The target was the polyhydroxyalkanoic acid system protein from Bradymonadaceae.

Target sequence: MADITIRRAHGMDHAEAKDKVHQIVDDLDYVDTAKWNGDGTKADIKGKGFKGDVAVTDTELVVNINLKLFAKPLKGKIEDQINKRMDSYFA

Starting antibody Fv, numbered sequentially along each chain: VH: QVHLQQSGAELLRPGTSVKMSCKASGYTLINTYIGWTKQRPGHGLEWIGDIHLNTGETNYNEKFKGKATLTADKSSSTAYMQFSSLTSEDSAIYYCARALRYRKRGVTLLYWGQGTSVTVSS VL: DIILTQDELSNPVTSGESVSISCRSSKSLVDSKGNNDLNWFLQRPGQSPQLLIYLDYIRHSGVSDRFSGSGSGTDFTLEISRVKAEDVGVYYCQQSYSIRVTFGGGTKLEIK

Predicted complex (target, then binder):
């Protein structure tokens, strides 16, 4: 089980959702690397103290984050920031 | 489905101005940039600039500063580009495109309009 | 400005074959997330350009998996497998690394 799991229905066209997910990942300052698959629907992301993955499907966005020990106290803050970014793009 | 409808062809005299339009529809257009590109016959593509449809934030290719003016009307989801002091060098097809701008970087031009042909004859 | 250089293809390509199109950048296009900020477009005769590939290797929505991109900071390649008549046109690379966006000169693909 990932330390953080977010599933959100996006309710829009898959291409539009994909475009917005790419913007969300780019906006996350604490993400140091983002490696996308060939059609841009999945990414492995890494930053200081975490690694995770992002996927956009026909119906939802799925984010999984695993935290290193020193970053676990920040779980709630990280989750809140991701949800706020999603809210701003998937309103 | 994203659609960009550009204004019709223009035949103009040197020294005059032209204002062309690009009406966007389809996707939710919040946080949308419109990029503008020039293509002269037999030549490649040249970026002119881009504008944020909602805020009016602009970025210009320095070559076109003072020449091109980008504006937007968010109520109609329409971007405009005006060229001043036309010369034969301005004869080209001008494209608008829905664009994504990643933070502090250039635009990726996702969906393109059909183009506006501008001919400047002496 | 960042200069993008594209080579010409010397001969028309036989339908069903594979072709490689190159793009070289005067400056590294690796961004802060570790991606190459290079895009590929196709402009078919009489049509507007269409986006094929962004971030060097990612296919835009609706683009056939016959198209693939790869690159190494300054040297980029677009691969087209099983070339079809609909692939005829001019291929442009474009960098989005800098606010001052630039395009390559284009590479014309013709089919025999």
């Amino acid at each position: 089980m990932a330390d953080i799991t977010i599933r959100r229905a996006h309710g829009m066209d898959h291409a539009e959702a994909k475009d917005k997910v790419h913007q969300i990942v780019d906006d996350l300052d604490y993400v140091d690397t983002a490696k996308w698959n060939g059609d841009g629907t999945k990414a492995d992301i890494k930053g200081k103290g975490f690694k995770g993955d992002v996927a956009v499907t026909d119906t939802e966005l799925v984010v999984n984050i695993n935290l290193k020990l020193f970053a676990k106290p920040l779980k709630g803050k990280i989750e809140d920031q991701i949800n706020k970014r999603m809210d701003s793009y998937f309103a | 489905q994203v659609h960009l409808q550009q204004s019709g062809a223009e035949l103009l005299r040197p020294g005059t101005s032209v204002k062309m339009s690009c009406k966007a529809s389809g996707y939710t257009l919040i946080n949308t940039y419109i990029g503008w590109t020039k293509q002269r016959p037999g030549h490649g593509l040249e970026w002119i600039g881009d504008i944020h449809l909602n805020t009016g934030e602009t970025n210009y290719n320095e070559k076109f500063k003072g020449k091109a003016t980008l504006t937007a009307d968010k109520s109609s989801s329409t971007a405009y580009m005006q060229f001043s002091s036309l010369t034969s060098e301005d004869s080209a097809i001008y494209y608008c495109a829905r664009a994504l701008r990643y933070r502090k970087r250039g635009v990726t031009l996702l969906y393109w309009g059909q183009g506006t042909s501008v001919t400047v004859s002496s | 400005d960042i200069i993008l250089t594209q080579d010409e293809l010397s001969n028309p390509v036989t339908s069903g074959e594979s072709v490689s199109i190159s793009c070289r950048s005067s400056k590294s296009l690796v961004d802060s997330k570790g991606n190459n900020d290079l895009n590929w477009f196709l402009q078919r005769p009489g049509q507007s350009p269409q986006l094929l590939i962004y971030l060097d290797y990612i296919r835009h929505s609706g683009v056939s998996d016959r198209f693939s991109g790869s690159g190494s900071g300054t040297d980029f390649t677009l691969e087209i497998s099983r070339v079809k008549a609909e692939d005829v046109g001019v291929y442009y690379c474009q960098q989005s690394y800098s606010i001052r966006v630039t395009f390559g000169g284009g590479t014309k693909l013709e089919i025999k």

All structures and binding outcomes here were computed, with each verdict resting on a predicted interface score and none on a measurement.

## Trial 1: light-chain S61Q

Light-chain Ser61, in CDR-L2, rested against target Ala15 and hydrogen-bonded to Lys18. The swap was predicted to be tolerated but brought no gain, so the starting design remained the running best. Glutamine kept only the Ala15 contact, suggesting that the hydrogen bond was dispensable.

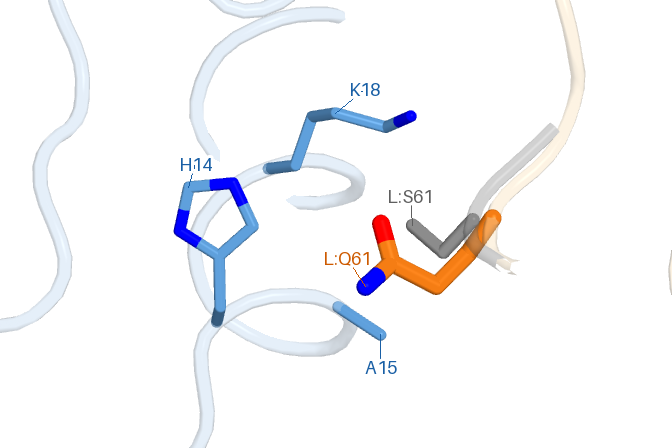
Light-chain S61Q near target His14, Ala15 and Lys18, with the old side chain gray, the new one orange and target residues blue. In every panel, a dashed line is a polar contact in that particular model; the discussion ignores those that don't recur across predictions.

## Trial 2: light-chain S32D/Y57R

Ser32, in CDR-L1, grazed target Asp32. Tyr57, in CDR-L2, hydrogen-bonded to the backbone of target Trp36 and lay against Trp36 and Gly38. By the score, the pair was level with the running best. The aspartate stayed peripheral, and arginine only brushed Gly38. New CDR-H1 contacts with target Asp19, Lys20 and Ser88 may have offset the losses.

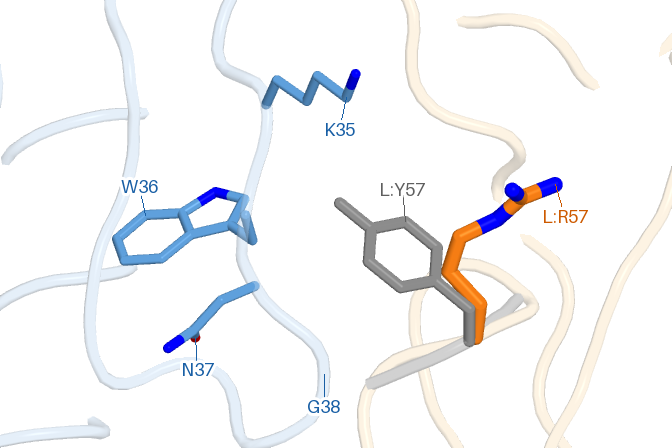
Light-chain Y57R beside target Lys35 to Gly38.

## Trial 3: heavy-chain R105S

Arg105, in CDR-H3, formed a salt bridge with target Asp26. Predicted binding was essentially unchanged. Serine made no lasting contact, but heavy-chain Tyr111 gained a hydrogen bond to target Asp19, possibly compensating.

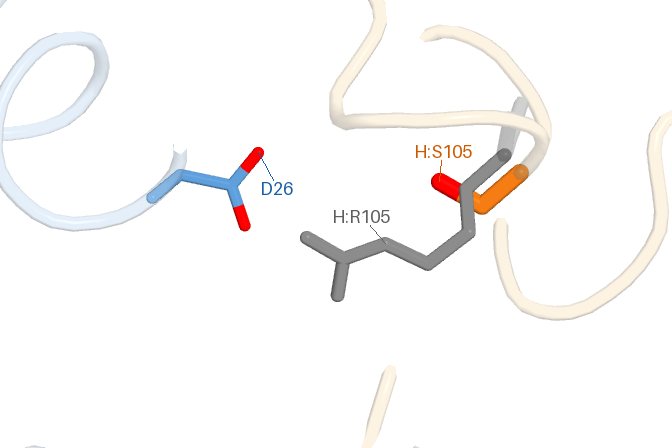
Heavy-chain R105S and target Asp26.

## Trial 4: heavy-chain Y111L/light-chain I58E

Tyr111, in CDR-H3, lightly touched target Ala15 and Asp19, while Ile58, in CDR-L2, nestled against target Trp36, Asp39 and Gly40. The pair was predicted to be severely damaging, and no reliable binding geometry emerged. A carboxylate beside the indole and acidic Asp39 was a plausible cause, although the two swaps were not separated.

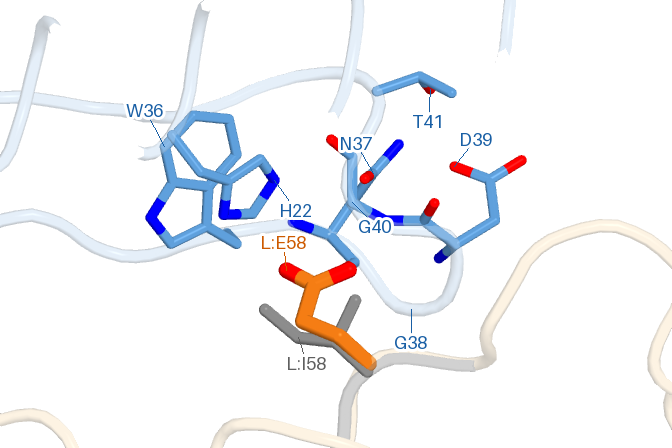
Light-chain I58E, overlaid on the earlier design's pose, with target His22 and Trp36 to Thr41.

## Trial 5: light-chain R59Y

The backbone of Arg59, in CDR-L2, hydrogen-bonded to target Lys18 and to the Gly38 backbone. By the model, the variant was about as likely to bind as the running best. Tyrosine retained both bonds, presumably because they needed no particular side chain, and added contacts with Gly38 and Asp39. Light-chain Ser61 lost touch with target Ala15.

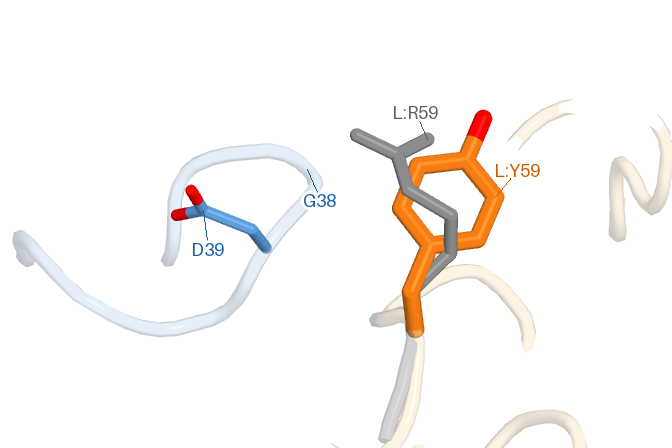
Light-chain R59Y next to target Gly38 and Asp39.

## Trial 6: light-chain I58P/H60F

Ile58 contacted target Trp36, Asp39 and Gly40, and nearby His60 skimmed target Lys18. The variant was far inferior by the score. Proline held only Trp36, and phenylalanine made marginal contact with Lys18 and Asp19. Proline restricts the backbone and lacks an amide hydrogen, so it may have strained CDR-L2, but a role for Phe60 could not be excluded.

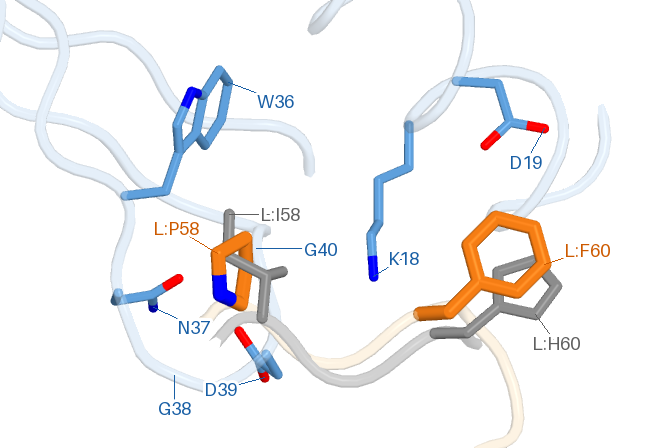
Light-chain I58P/H60F with target Lys18, Asp19 and Trp36 to Gly40.

## Trial 7: heavy-chain L110Y/light-chain R100S

Leu110, in CDR-H3, leaned on target Asp19, whereas Arg100, in CDR-L3, had no stable target contact. The swaps were predicted to be neutral together. Tyrosine scarcely reached Asp19 and serine stayed off the interface, implying that close packing here mattered little.

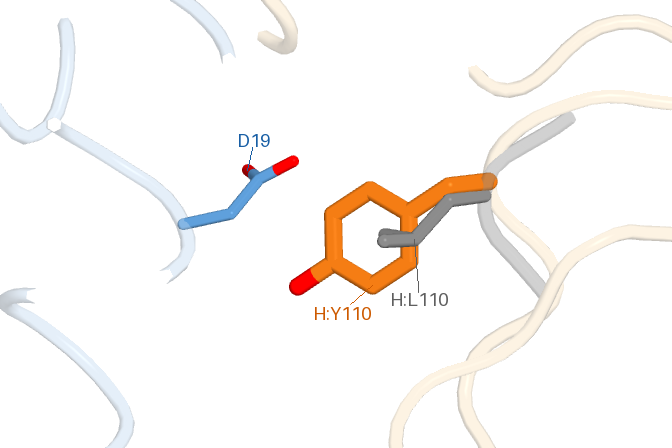
Heavy-chain L110Y and target Asp19.

## Trial 8: light-chain I58F

This swap alone replaced the isoleucine lying against target Trp36, Asp39 and Gly40. It was predicted to impair binding greatly, and the complex could not be modelled with confidence. Since phenylalanine is also hydrophobic, the likely problem was a ring too bulky for the site.

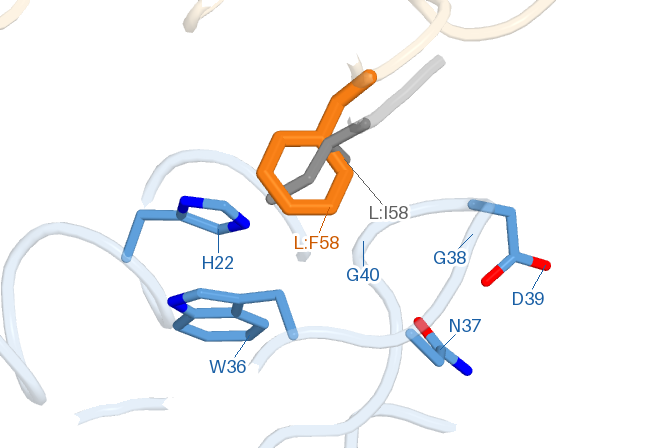
Light-chain I58F with target His22 and Trp36 to Gly40.

## Trial 9: light-chain D37N

Light-chain Asp37, in CDR-L1, made no persistent target contact. Removing its charge was predicted to be tolerated, without benefit. Asparagine likewise stayed clear of the target, which probably explained the indifference, though light-chain Lys33 lost its packing against target Val31.

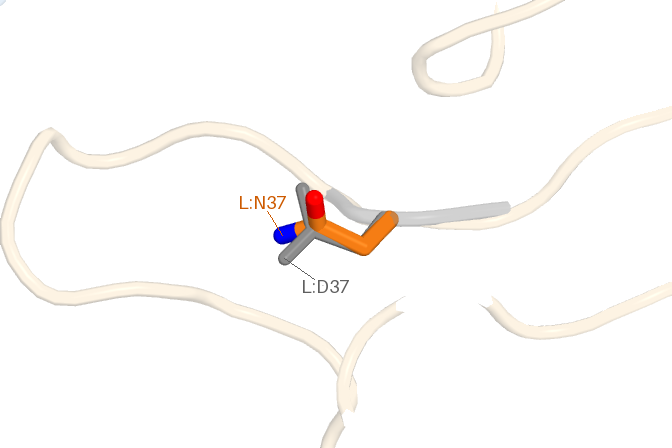
Light-chain D37N, with no target residue near enough to draw.

## Trial 10: heavy-chain L100V/light-chain L55I

Leu100, in CDR-H3, lay against target Asp19 and Gln23, and Leu55, in CDR-L2, grazed target His22 and Trp36. The score did not distinguish the variant from the running best. The shorter valine kept only Gln23, and isoleucine made no lasting contact. Heavy-chain Tyr111 hydrogen-bonded to Asp19, perhaps covering the loss.

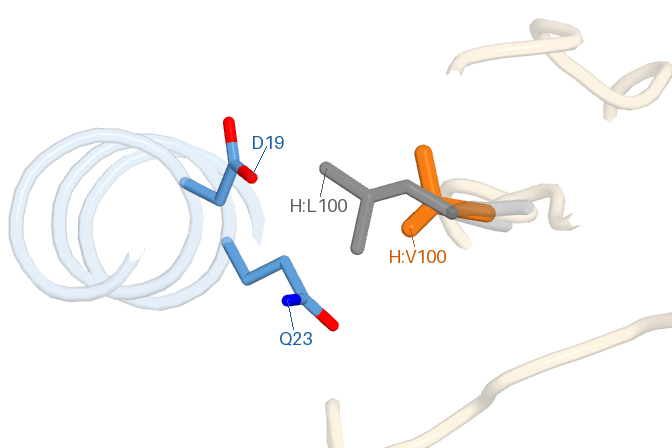
Heavy-chain L100V beside target Asp19 and Gln23.

## Trial 11: light-chain K33I/N35V

Lys33, in CDR-L1, contacted target Asp26 and Val31 and hydrogen-bonded to the backbones of Leu28, Val31 and Ala34. Light-chain Asn35 also bonded to the Ala34 backbone. By the model, the variant was less likely to bind. Isoleucine touched only target Asp32, and valine hardly met Ala34. Neither side chain can form hydrogen bonds, so losing this polar network probably accounted for the decline.

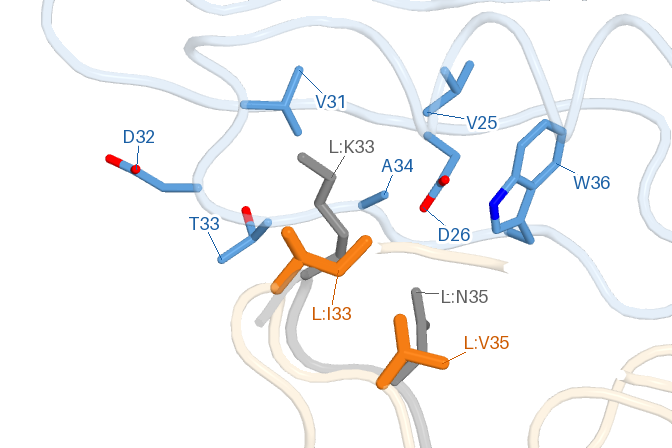
Light-chain K33I/N35V with target Val25, Asp26, Val31 to Ala34 and Trp36.

## Trial 12: light-chain S96A

Ser96, in CDR-L3, had no stable contact with the target. The swap was predicted to be advantageous and was carried forward into a new running best. Alanine made no contact either. Elsewhere, heavy-chain Ile30 gained target Ala91, while heavy-chain Arg103 lost target Asp27. These contacts did not clearly explain the gain, which may have been indirect.

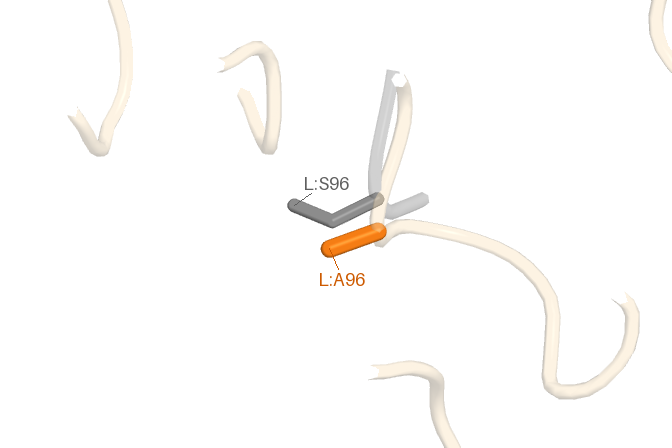
Light-chain S96A, with no target residue within drawing range.

## Trial 13: heavy-chain N31T/light-chain R59H

In the running best, Asn31 of CDR-H1 rested on target Tyr89, and the Arg59 backbone bonded to target Lys18 and Gly38. The pair was predicted neither to improve nor to impair binding. Threonine kept Tyr89, and histidine kept only the Gly38 bond. A salt bridge between heavy-chain Arg98 and target Asp19 may have balanced the losses, which included the hold of heavy-chain Ile30 on target Lys20 and Ala91.

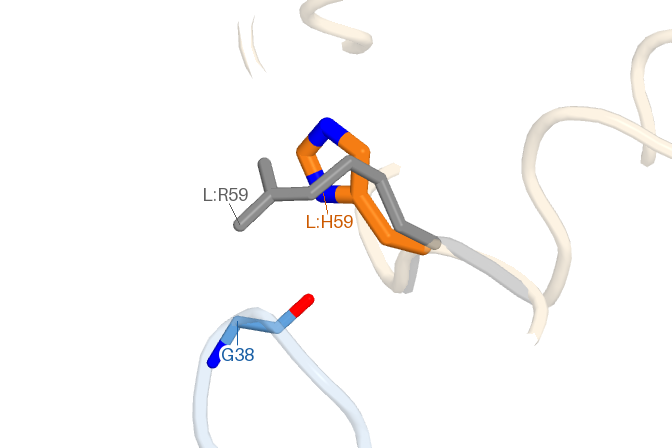
Light-chain R59H and target Gly38.

## Trial 14: heavy-chain R103K/light-chain I58V

Arg103, in CDR-H3, made a backbone hydrogen bond to target Asp26 and a salt bridge with Asp29, but sat near the like-charged Arg85. Ile58 contacted target Trp36, Asp39 and Gly40. The variant was superior by the score and became the running best, with both swaps retained.

Lysine reproduced the arginine's interactions, and valine kept only Trp36. Heavy-chain Thr28 and Tyr111 gained hydrogen bonds to target Lys20 and Asp19, respectively. A smaller branched side chain may have eased the fit, though neither swap could be credited alone. Proline had also retained only Trp36, so the lost Asp39 and Gly40 contacts were unlikely to explain trial 6.

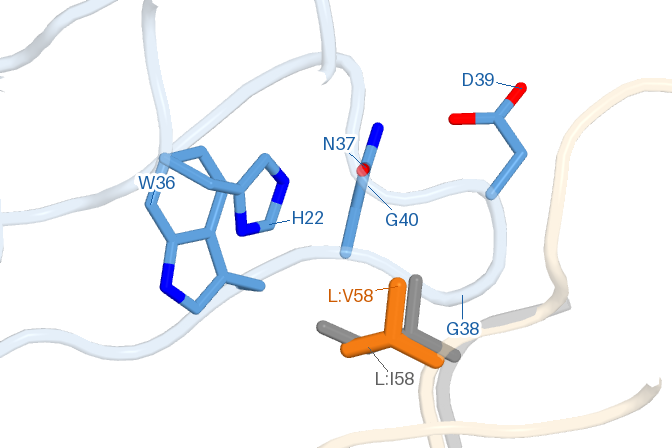
Light-chain I58V with target His22 and Trp36 to Gly40.

## Trial 15: heavy-chain R105N

Arg105 still formed its salt bridge with target Asp26. Replacing it with asparagine was predicted to impair binding. The bridge disappeared, and light-chain Val58 lost target Trp36. Serine had removed the same bridge without penalty in the starting design, so the cost apparently depended on the replacement or on the swaps accepted since.

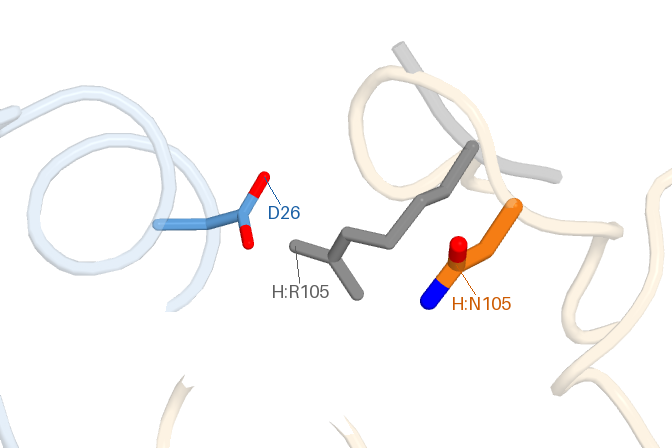
Heavy-chain R105N and target Asp26.

## Trial 16: light-chain N35Q

Asn35 hydrogen-bonded to the backbone of target Ala34. The longer amide was predicted to be tolerated, leaving the running best in place. Glutamine lay against Ala34 and bonded to target Trp36 instead, apparently trading one polar contact for an equivalent one.

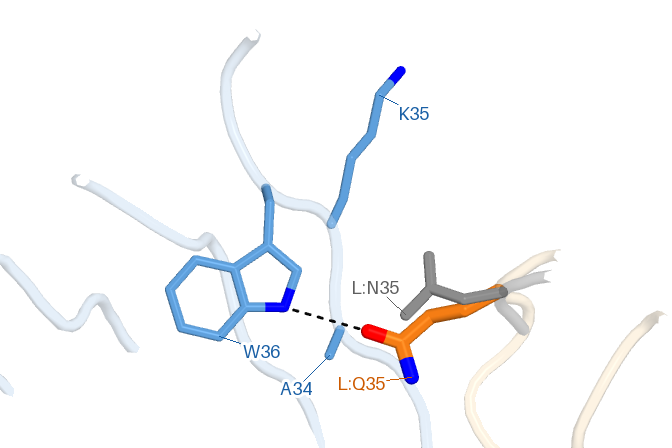
Light-chain N35Q beside target Ala34, Lys35 and Trp36.

## Trial 17: heavy-chain R101Q/light-chain Y54E

Arg101, in CDR-H3, brushed target Gln23 and Asp26. Tyr54, a framework residue, both packed against and hydrogen-bonded to target His22. The pair proved inferior by the score. Glutamine made no stable contact, glutamate only grazed His22, and CDR-H1 contacts rearranged. Losing the aromatic contact was a plausible cause, as was making the binder more negative against an acidic surface.

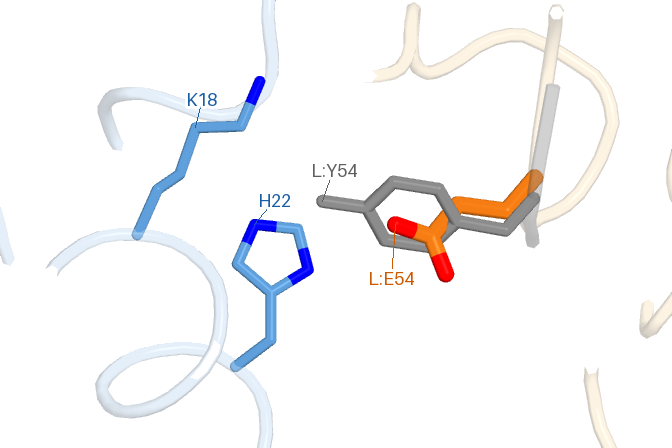
Light-chain Y54E with target Lys18 and His22.

## Final design and target preferences

The best design overall came from trial 14 and carried heavy-chain R103K and light-chain S96A/I58V. It was superior to the start by the score, with a confidently predicted interface.

Final sequence: VH: QVHLQQSGAELLRPGTSVKMSCKASGYTLINTYIGWTKQRPGHGLEWIGDIHLNTGETNYNEKFKGKATLTADKSSSTAYMQFSSLTSEDSAIYYCARALRYKKRGVTLLYWGQGTSVTVSS VL: DIILTQDELSNPVTSGESVSISCRSSKSLVDSKGNNDLNWFLQRPGQSPQLLIYLDYVRHSGVSDRFSGSGSGTDFTLEISRVKAEDVGVYYCQQAYSIRVTFGGGTKLEIK

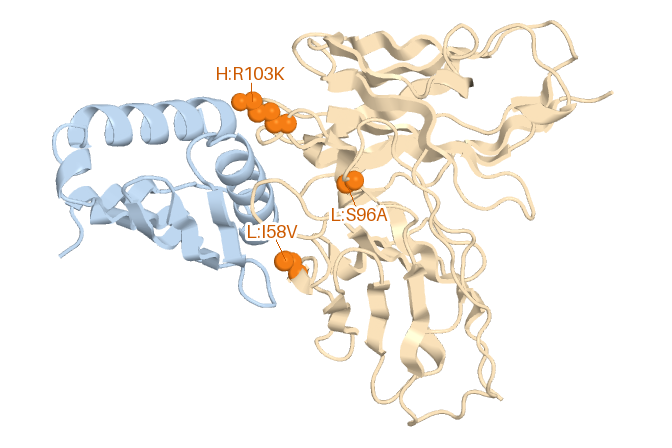
The final complex, with the target pale blue, the binder pale orange and side chains that differ from the start as orange spheres.

The predictions favored a compact, branched aliphatic residue at light-chain 58, against target Trp36. Phenylalanine was strongly disfavored there, as were glutamate and proline within double swaps. They also favored keeping light-chain Lys33 and an amide at light-chain 35 to hydrogen-bond with the target from Leu28 to Trp36, and disfavored making both hydrophobic. Light-chain Tyr54 on target His22 and heavy-chain Arg101 were best kept, although they were tested only together.

Facing target Asp26 and Asp29, the best model had positive side chains at heavy-chain 103 and 105, and asparagine at 105 was disfavored. Alanine was preferred over serine at light-chain 96, away from the target. Light-chain 57, 59 and 61 and heavy-chain 31, 100 and 110 contacted the target but accepted the substitutions tried, with no predicted gain.